User: How does this antibody Fv sit on its target, large ribosomal subunit protein uL23 from Nanoarchaeum equitans?

Target: MMLLQTEKALRLLEQYNTITILVPREYTKSKIKEFFEKKGYKVKKVNTLITKKGLKKAYVRFKEEGVARKVAEELGGL

Starting design: VH: QVQLVQSGAEVKKPGSSVKVSCKASGGSLDDDSIHWVRQAPGQGLEWIGRIIPIYDRTNYNQKFKGRATITADKSTSTAYMELSSLRSEDTAVYYCARAIINEPGYFDYWGQGTLVTVSS VL: QIQLTQSPSSLSASVGDRVTITCSASSSVLALYWYQQKPGKAPKAWIYYTYLLVSGVPSRFSGSGSGTDYTLTISSLQPEDFATYYCQQNWSVVRTFGGGTKVEIK

Predicted starting complex, target first:
């Protein structure tokens, strides 16, 4: 599942309007931002790191309140 | 180590309902999502819906909303899919499949399939 | 819901041939998954996150793509590779599968 639902991920969702996703490593911060903005979600910030398996973990913070929860419901059925 | 064992084949009349069971053995449902996928004869795979048993959270393909009901019983490690108002187009093999929540997200274990035949 | 269109629907190829199967999504996804199914059996996960091979999948299989366009490639087709291959998107909670590509050995 692309959306992570770990304790940290859920805390970021509730407190920082941020989703945590796992994507292929070739995706840049700007391409991840572009992806969400093309779907109509205004992105404030994207931070990334490389995981042990060579995938990319992305923290995507949205500008408008409540958007992270809306996206999380669509991706992870929260 | 997980095995998904489904209930046996069923023959149903149009307008009736069917309830297919899927028992997980060799593990618990605590970290799992259980998905239902069907395949009509000679056709492709069609996702019906899923349940995350620990959260009692369900999601359905819009095509099946109102006709499909997915439930789970954690005490018996068994998931169920009930499909109502059956039509001949519902004749298919019905699979249950497991995915671990958080990753890798693919269906790593599949049940053996349950043939449901809808005929008059 | 995201529609996936696989091409071709079927193909015949010889042992040793390079085979490419495509999957196009109706809107952009971040990664794509592939399943192999042999007649009379449940599908098996084959490729996840676009290019990662499920354990036990031979290295002659590879996956690539981004956005809406994805491929599965078999570099040198073997007799045991005849099967139907399905793409699957895992972007949203509502999963969708492609229509499948049946690979037949000449």
């Amino acid at each position: 599942m692309m959306l992570l639902q770990t304790e940290k991920a859920l805390r970021l969702l509730e407190q920082y309007n941020t989703i945590t996703i796992l994507v292929p490593r070739e995706y840049t911060k700007s391409k991840i931002k572009e992806f969400f903005e093309k779907k109509g979600y205004k992105v404030k910030k994207v931070n990334t790191l490389i995981t042990k398996k060579g995938l990319k973990k992305a923290y995507v913070r949205f500008k408008e309140e409540g958007v992270a929860r809306k996206v999380a419901e669509e991706l992870g059925g929260l | 180590q997980v095995q998904l064992v489904q209930s046996g084949a069923e023959v149903k009349k149009p307008g009736s309902s069917v309830k297919v069971s899927c028992k997980a053995s060799g593990g618990s449902l605590d970290d799992d999502s259980i998905h239902w996928v069907r395949q009509a004869p000679g056709q492709g795979l069609e996702w019906i819906g899923r349940i995350i048993p620990i959260y009692d959270r369900t999601n359905y393909n819009q095509k099946f909303k109102g006709r499909a009901t997915i439930t789970a019983d954690k005490s018996t490690s068994t998931a169920y899919m009930e499909l109502s108002s059956l039509r001949s187009e519902d004749t298919a093999v019905y699979y249950c499949a497991r995915a671990i929540i958080n990753e890798p997200g693919y269906f790593d274990y599949w049940g053996q399939g349950t043939l449901v035949t809808v005929s008059s | 819901q995201i529609q996936l269109t696989q091409s071709p629907s079927s193909l015949s190829a010889s042992v040793g041939d390079r085979v490419t199967i495509t999957c196009s999504a109706s809107s952009s996804v971040l990664a794509l998954y592939w399943y192999q199914q042999k007649p009379g059996k449940a599908p098996k996960a084959w490729i996840y996150y676009t290019y990662l091979l499920v354990s036990g999948v031979p290295s002659r299989f590879s996956g690539s793509g981004s956005g809406t366009d994805y491929t599965l490639t078999i570099s040198s087709l073997q007799p045991e590779d005849f099967a139907t291959y399905y793409c699957q998107q895992n972007w949203s909670v509502v999963r969708t599968f492609g229509g499948g590509t049946k690979v037949e050995i000449k």

Model: The light chain (LC) does most of the packing. LC Leu30 lies against target Met2, Val23, Tyr27 and Phe35, LC Tyr49 against Met2, Leu22 and Leu55, and LC Trp91 against a helical patch around Phe35. The heavy chain (HC) mainly adds polar contacts, including hydrogen bonds to the target backbone at Gln5, Gly76 and Leu78.

All structures and binding outcomes here come from computation, not measurement. Numbering is sequential along each chain, and residues without an HC or LC label belong to the target.

User: What happens with HC glutamate 103 to lysine?

Model: HC Glu103, in CDR-H3, forms a salt bridge with Lys53. The replacement scores about level with the parent, meaning the best design so far, and is not kept. The lysine makes a backbone-to-backbone hydrogen bond with Met1, and HC Pro104 now packs against Leu55, which may offset the lost bridge.

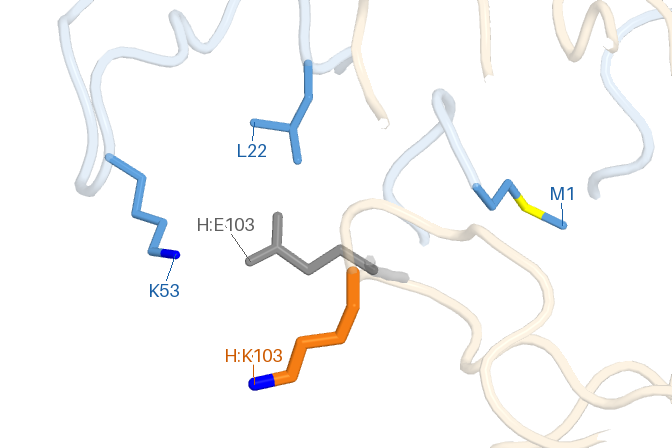
HC glutamate 103 to lysine, with the old side chain gray, the new one orange, and target Met1, Leu22 and Lys53 blue. Throughout, dashed lines are the polar contacts of just the one model drawn; the text counts only contacts that most of the models share.

User: What about combining HC arginine 50 to leucine, LC valine 29 to glutamine and LC tryptophan 91 to glycine?

Model: HC Arg50 bonds to the Gly76 backbone, LC Val29 grazes Tyr27 and Phe35, and LC Trp91 covers Phe35, Phe36, Lys39 and Leu75. Predicted binding is far weaker, so the parent stays. No reliable pose emerges. Stripping a large ring from a mostly hydrophobic patch is a plausible cause, but the trial cannot separate the three replacements.

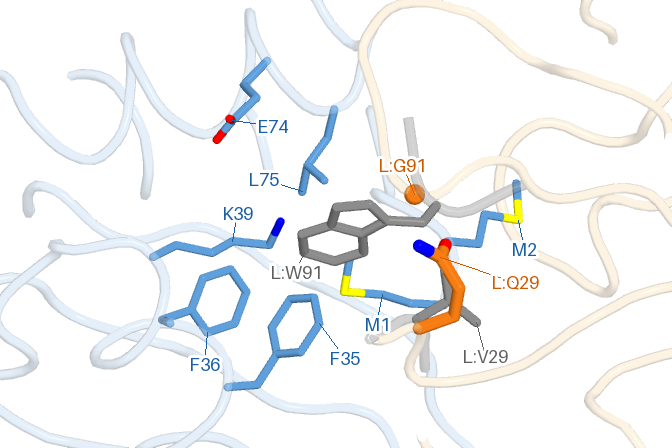
LC tryptophan 91 to glycine and LC valine 29 to glutamine, with target Phe35, Phe36, Lys39 and Leu75.

User: And HC tyrosine 55 to arginine?

Model: HC Tyr55, in CDR-H2, has no consistent contact with the target. This design scores above the parent and takes its place. The arginine hydrogen-bonds to Gln5, probably because its long, flexible side chain reaches a partner the ring does not.

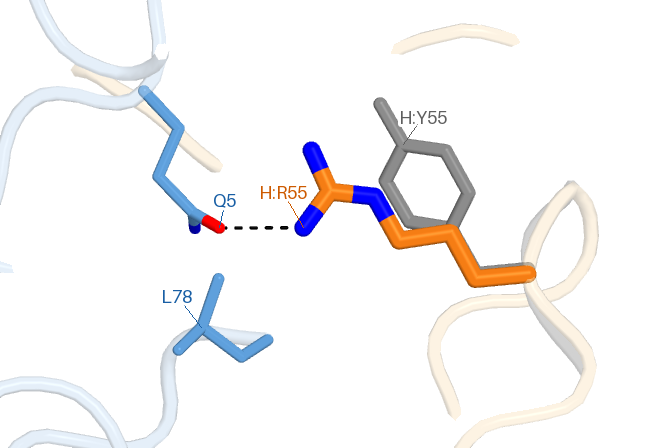
HC tyrosine 55 to arginine, with target Gln5 and Leu78.

User: How do HC proline 104 to tyrosine, HC glycine 105 to aspartate and LC valine 29 to isoleucine fare together?

Model: HC Pro104 makes no lasting contact, HC Gly105 brushes Met1, and LC Val29 brushes Tyr27 and Phe35. Predicted affinity is higher, and all three carry forward. HC Tyr104 packs against Leu22, Lys53 and Leu55, while HC Asp105 and LC Ile29 remain at the fringe. The ring's added packing is a tempting explanation, though the other two could help by shaping their loops.

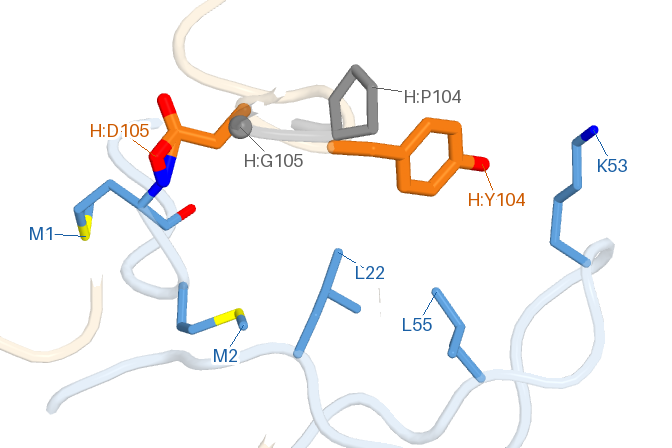
HC proline 104 to tyrosine and HC glycine 105 to aspartate, with target Met2, Leu22, Lys53 and Leu55.

User: What does LC tryptophan 91 to methionine do?

Model: In this parent, LC Trp91 of CDR-L3 rests on Phe35. Predicted binding is about unchanged, and the tryptophan stays. Methionine holds onto Phe35 and also reaches Met1, suggesting that another sizeable hydrophobic side chain can serve here.

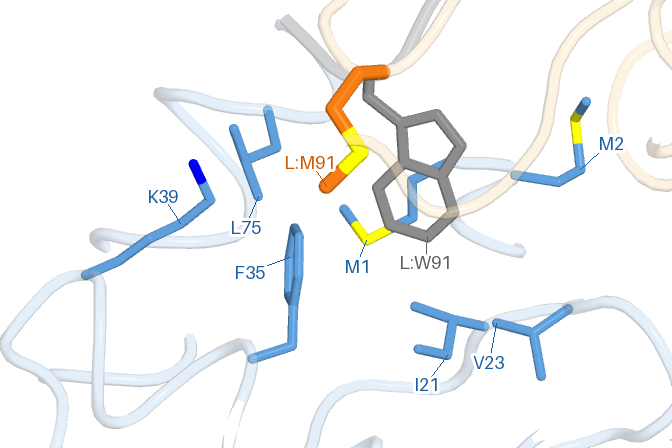
LC tryptophan 91 to methionine, with target Met1, Phe35, Lys39 and Leu75.

User: What about HC arginine 57 to threonine, HC aspartate 105 to glycine and LC isoleucine 29 to valine?

Model: HC Arg57 bonds to the backbone of Gly77 and Leu78, at the target's C-terminus. HC Asp105 grazes Met2, and LC Ile29 grazes Tyr27 and Phe35. The trial probably scores below the parent and is dropped. Threonine only skims Gly77, while the two reverted residues keep the same faint contacts. Either the lost bonds or altered loop shape could be responsible.

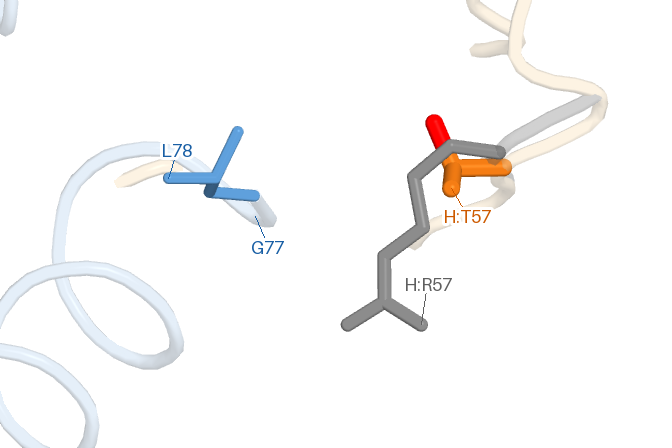
HC arginine 57 to threonine, with target Gly77 and Leu78.

User: And HC alanine 99 to threonine with LC leucine 32 to isoleucine and LC valine 93 to alanine?

Model: Only LC Val93 steadily touches the target, packing against Gly77 and bonding backbone to backbone with Glu74. Predicted affinity is lower, so none is kept. LC Ala93 retains the bond but loses the packing, and the other two still make no regular contact. HC Arg55 also loses part of its hold on Gln5. The new beta-branched side chains may be nudging the loops from within.

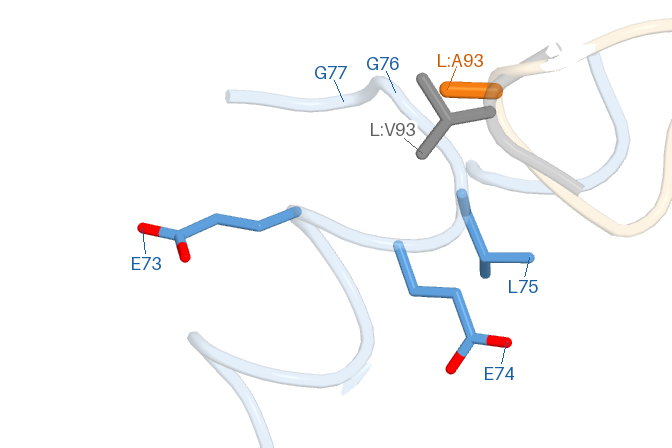
LC valine 93 to alanine, with target Glu74, Leu75 and Gly77.

User: What does LC valine 93 to alanine do alone?

Model: The valine again starts out contacting Glu74 and Gly77. This design scores about the same as the parent, which stays. The alanine's backbone bonds to Leu75 instead, an interaction that needs no particular side chain. The previous loss therefore probably involves HC Thr99, LC Ile32 or the combination.

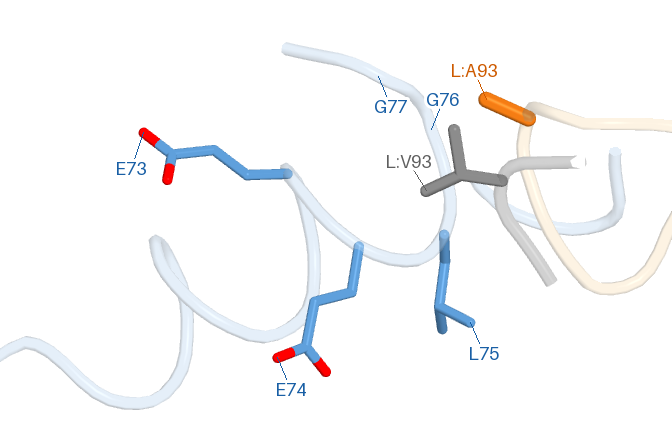
LC valine 93 to alanine, with the target stretch from Glu73 to Gly77.

User: And HC arginine 57 to threonine alone?

Model: The arginine bonds to the Gly77 and Leu78 backbone. Predicted affinity is essentially unchanged without it, and the parent stands. Threonine just grazes Gly77, while HC Glu103 and HC Tyr104 gain polar contacts with Lys53. The arginine's bonds look dispensable, so the probable loss in the earlier triple replacement may stem from the two reversions, alone or together with this one.

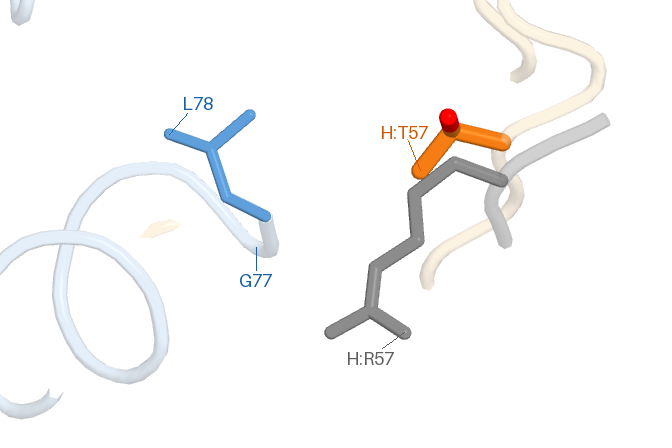
HC arginine 57 to threonine, beside target Gly77 and Leu78.

User: What comes of HC isoleucine 52 to asparagine?

Model: HC Ile52, in CDR-H2, has no stable target contact. The trial scores level with the parent and is not adopted. Asparagine finds no partner either, which may explain why the added polarity matters little.

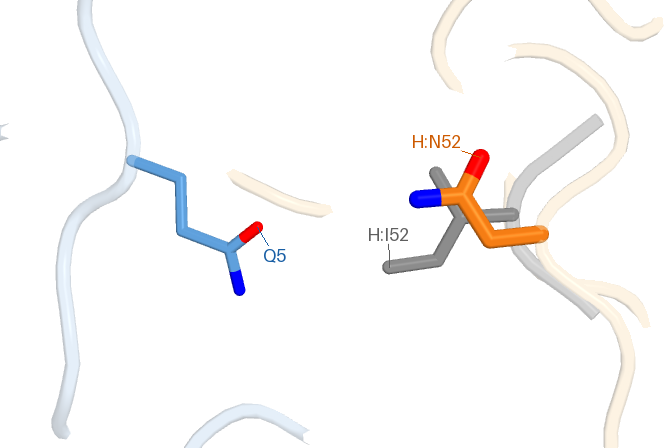
HC isoleucine 52 to asparagine, with target Gln5.

User: How about LC tyrosine 48 to serine?

Model: This framework tyrosine lightly touches Lys53. Predicted binding stays about the same, and the parent is retained. Serine makes no steady contact, so the ring apparently contributes little at this edge.

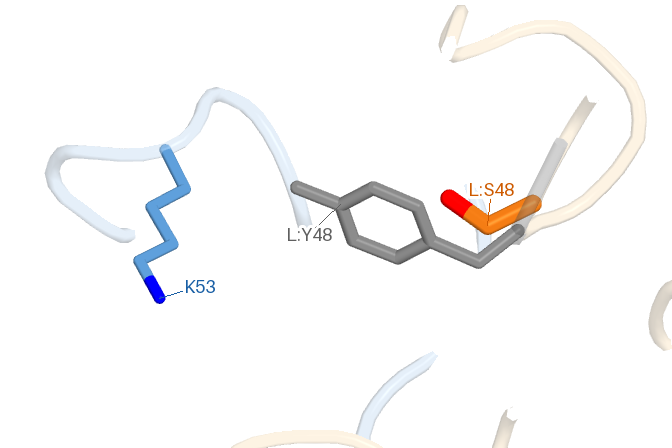
LC tyrosine 48 to serine, with target Lys53.

User: What happens with HC tyrosine 104 to aspartate?

Model: The tyrosine lies against Leu22, Lys53 and Leu55. Predicted affinity is comparable, and the tyrosine stays. Aspartate gives up both leucines but forms a salt bridge with Lys53, as does HC Glu103. Charge pairing seems able to stand in for ring packing here.

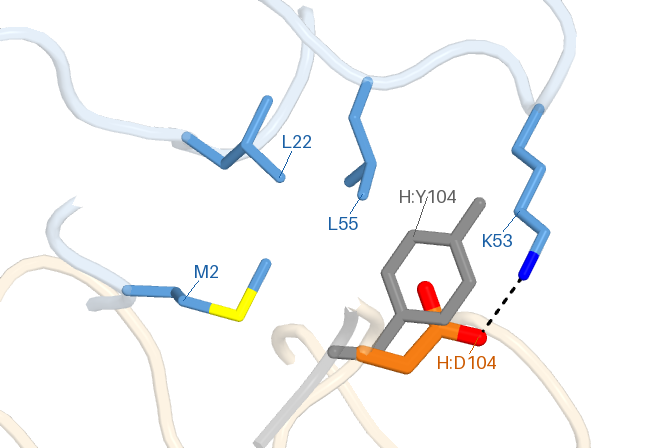
HC tyrosine 104 to aspartate, with target Leu22, Lys53 and Leu55.

User: And HC arginine 57 to methionine?

Model: The parent's arginine still bonds to the backbone of Gly77 and Leu78. Predicted binding is slightly stronger, and this becomes the parent. Methionine packs against Leu78. A long nonpolar side chain may suit that leucine a little better than a charged one, whereas threonine seems too short to gain the same packing.

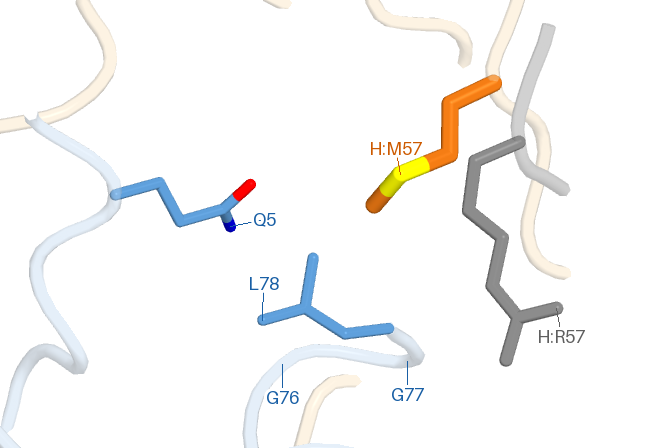
HC arginine 57 to methionine, with target Gly76, Gly77 and Leu78.

User: What about LC alanine 31 to methionine?

Model: LC Ala31, in CDR-L1, sits against Pro24. The design scores below the parent and is set aside. Methionine reaches Met1 and Val23, but LC Leu30 loses Val23 and LC Leu52 loses Leu55. The extra bulk probably displaces neighbors that already fit.

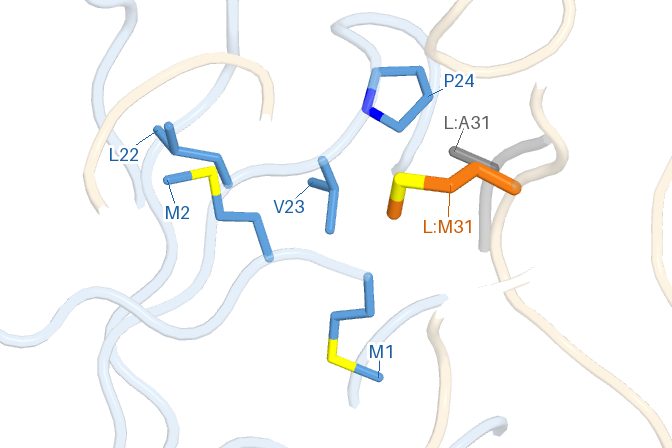
LC alanine 31 to methionine, with target Met1, Val23 and Pro24.

User: Which design comes out best overall?

Model: It carries HC Arg55, HC Met57, HC Tyr104, HC Asp105 and LC Ile29. It scores far above the starting design, and its interface is predicted with confidence.

Final design: VH: QVQLVQSGAEVKKPGSSVKVSCKASGGSLDDDSIHWVRQAPGQGLEWIGRIIPIRDMTNYNQKFKGRATITADKSTSTAYMELSSLRSEDTAVYYCARAIINEYDYFDYWGQGTLVTVSS VL: QIQLTQSPSSLSASVGDRVTITCSASSSILALYWYQQKPGKAPKAWIYYTYLLVSGVPSRFSGSGSGTDYTLTISSLQPEDFATYYCQQNWSVVRTFGGGTKVEIK

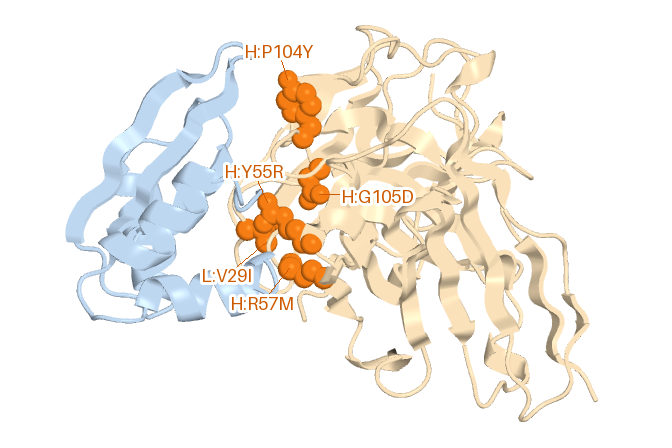
The whole final complex, with the target pale blue, the binder pale orange and the side chains that differ from the start as orange spheres.

User: What does this target want from a binder?

Model: The predictions favor a hydrophobic LC core with HC contacts around it. LC Leu30, LC Tyr49 and LC Trp91 cover the surface running from Leu22 and Leu55 to Phe35 and Leu75, although the first two are never varied. LC position 91 accepts tryptophan or methionine, while LC position 31 does better with a small alanine against Pro24.

On the HC, they favor arginine at 55 within reach of Gln5 and, slightly, methionine at 57 against Leu78. HC position 104 can meet Lys53 with either an aromatic ring or an acid. HC Asp105 and LC Ile29 are probably worth keeping, though their faint contacts do not explain why.

The predictions argue against bulk at LC position 31. Less certainly, since the evidence comes from combined replacements, they also argue against glycine at LC 91 alongside leucine at HC 50 and glutamine at LC 29, and against beta-branched side chains at HC 99 and LC 32, even though neither steadily touches the target.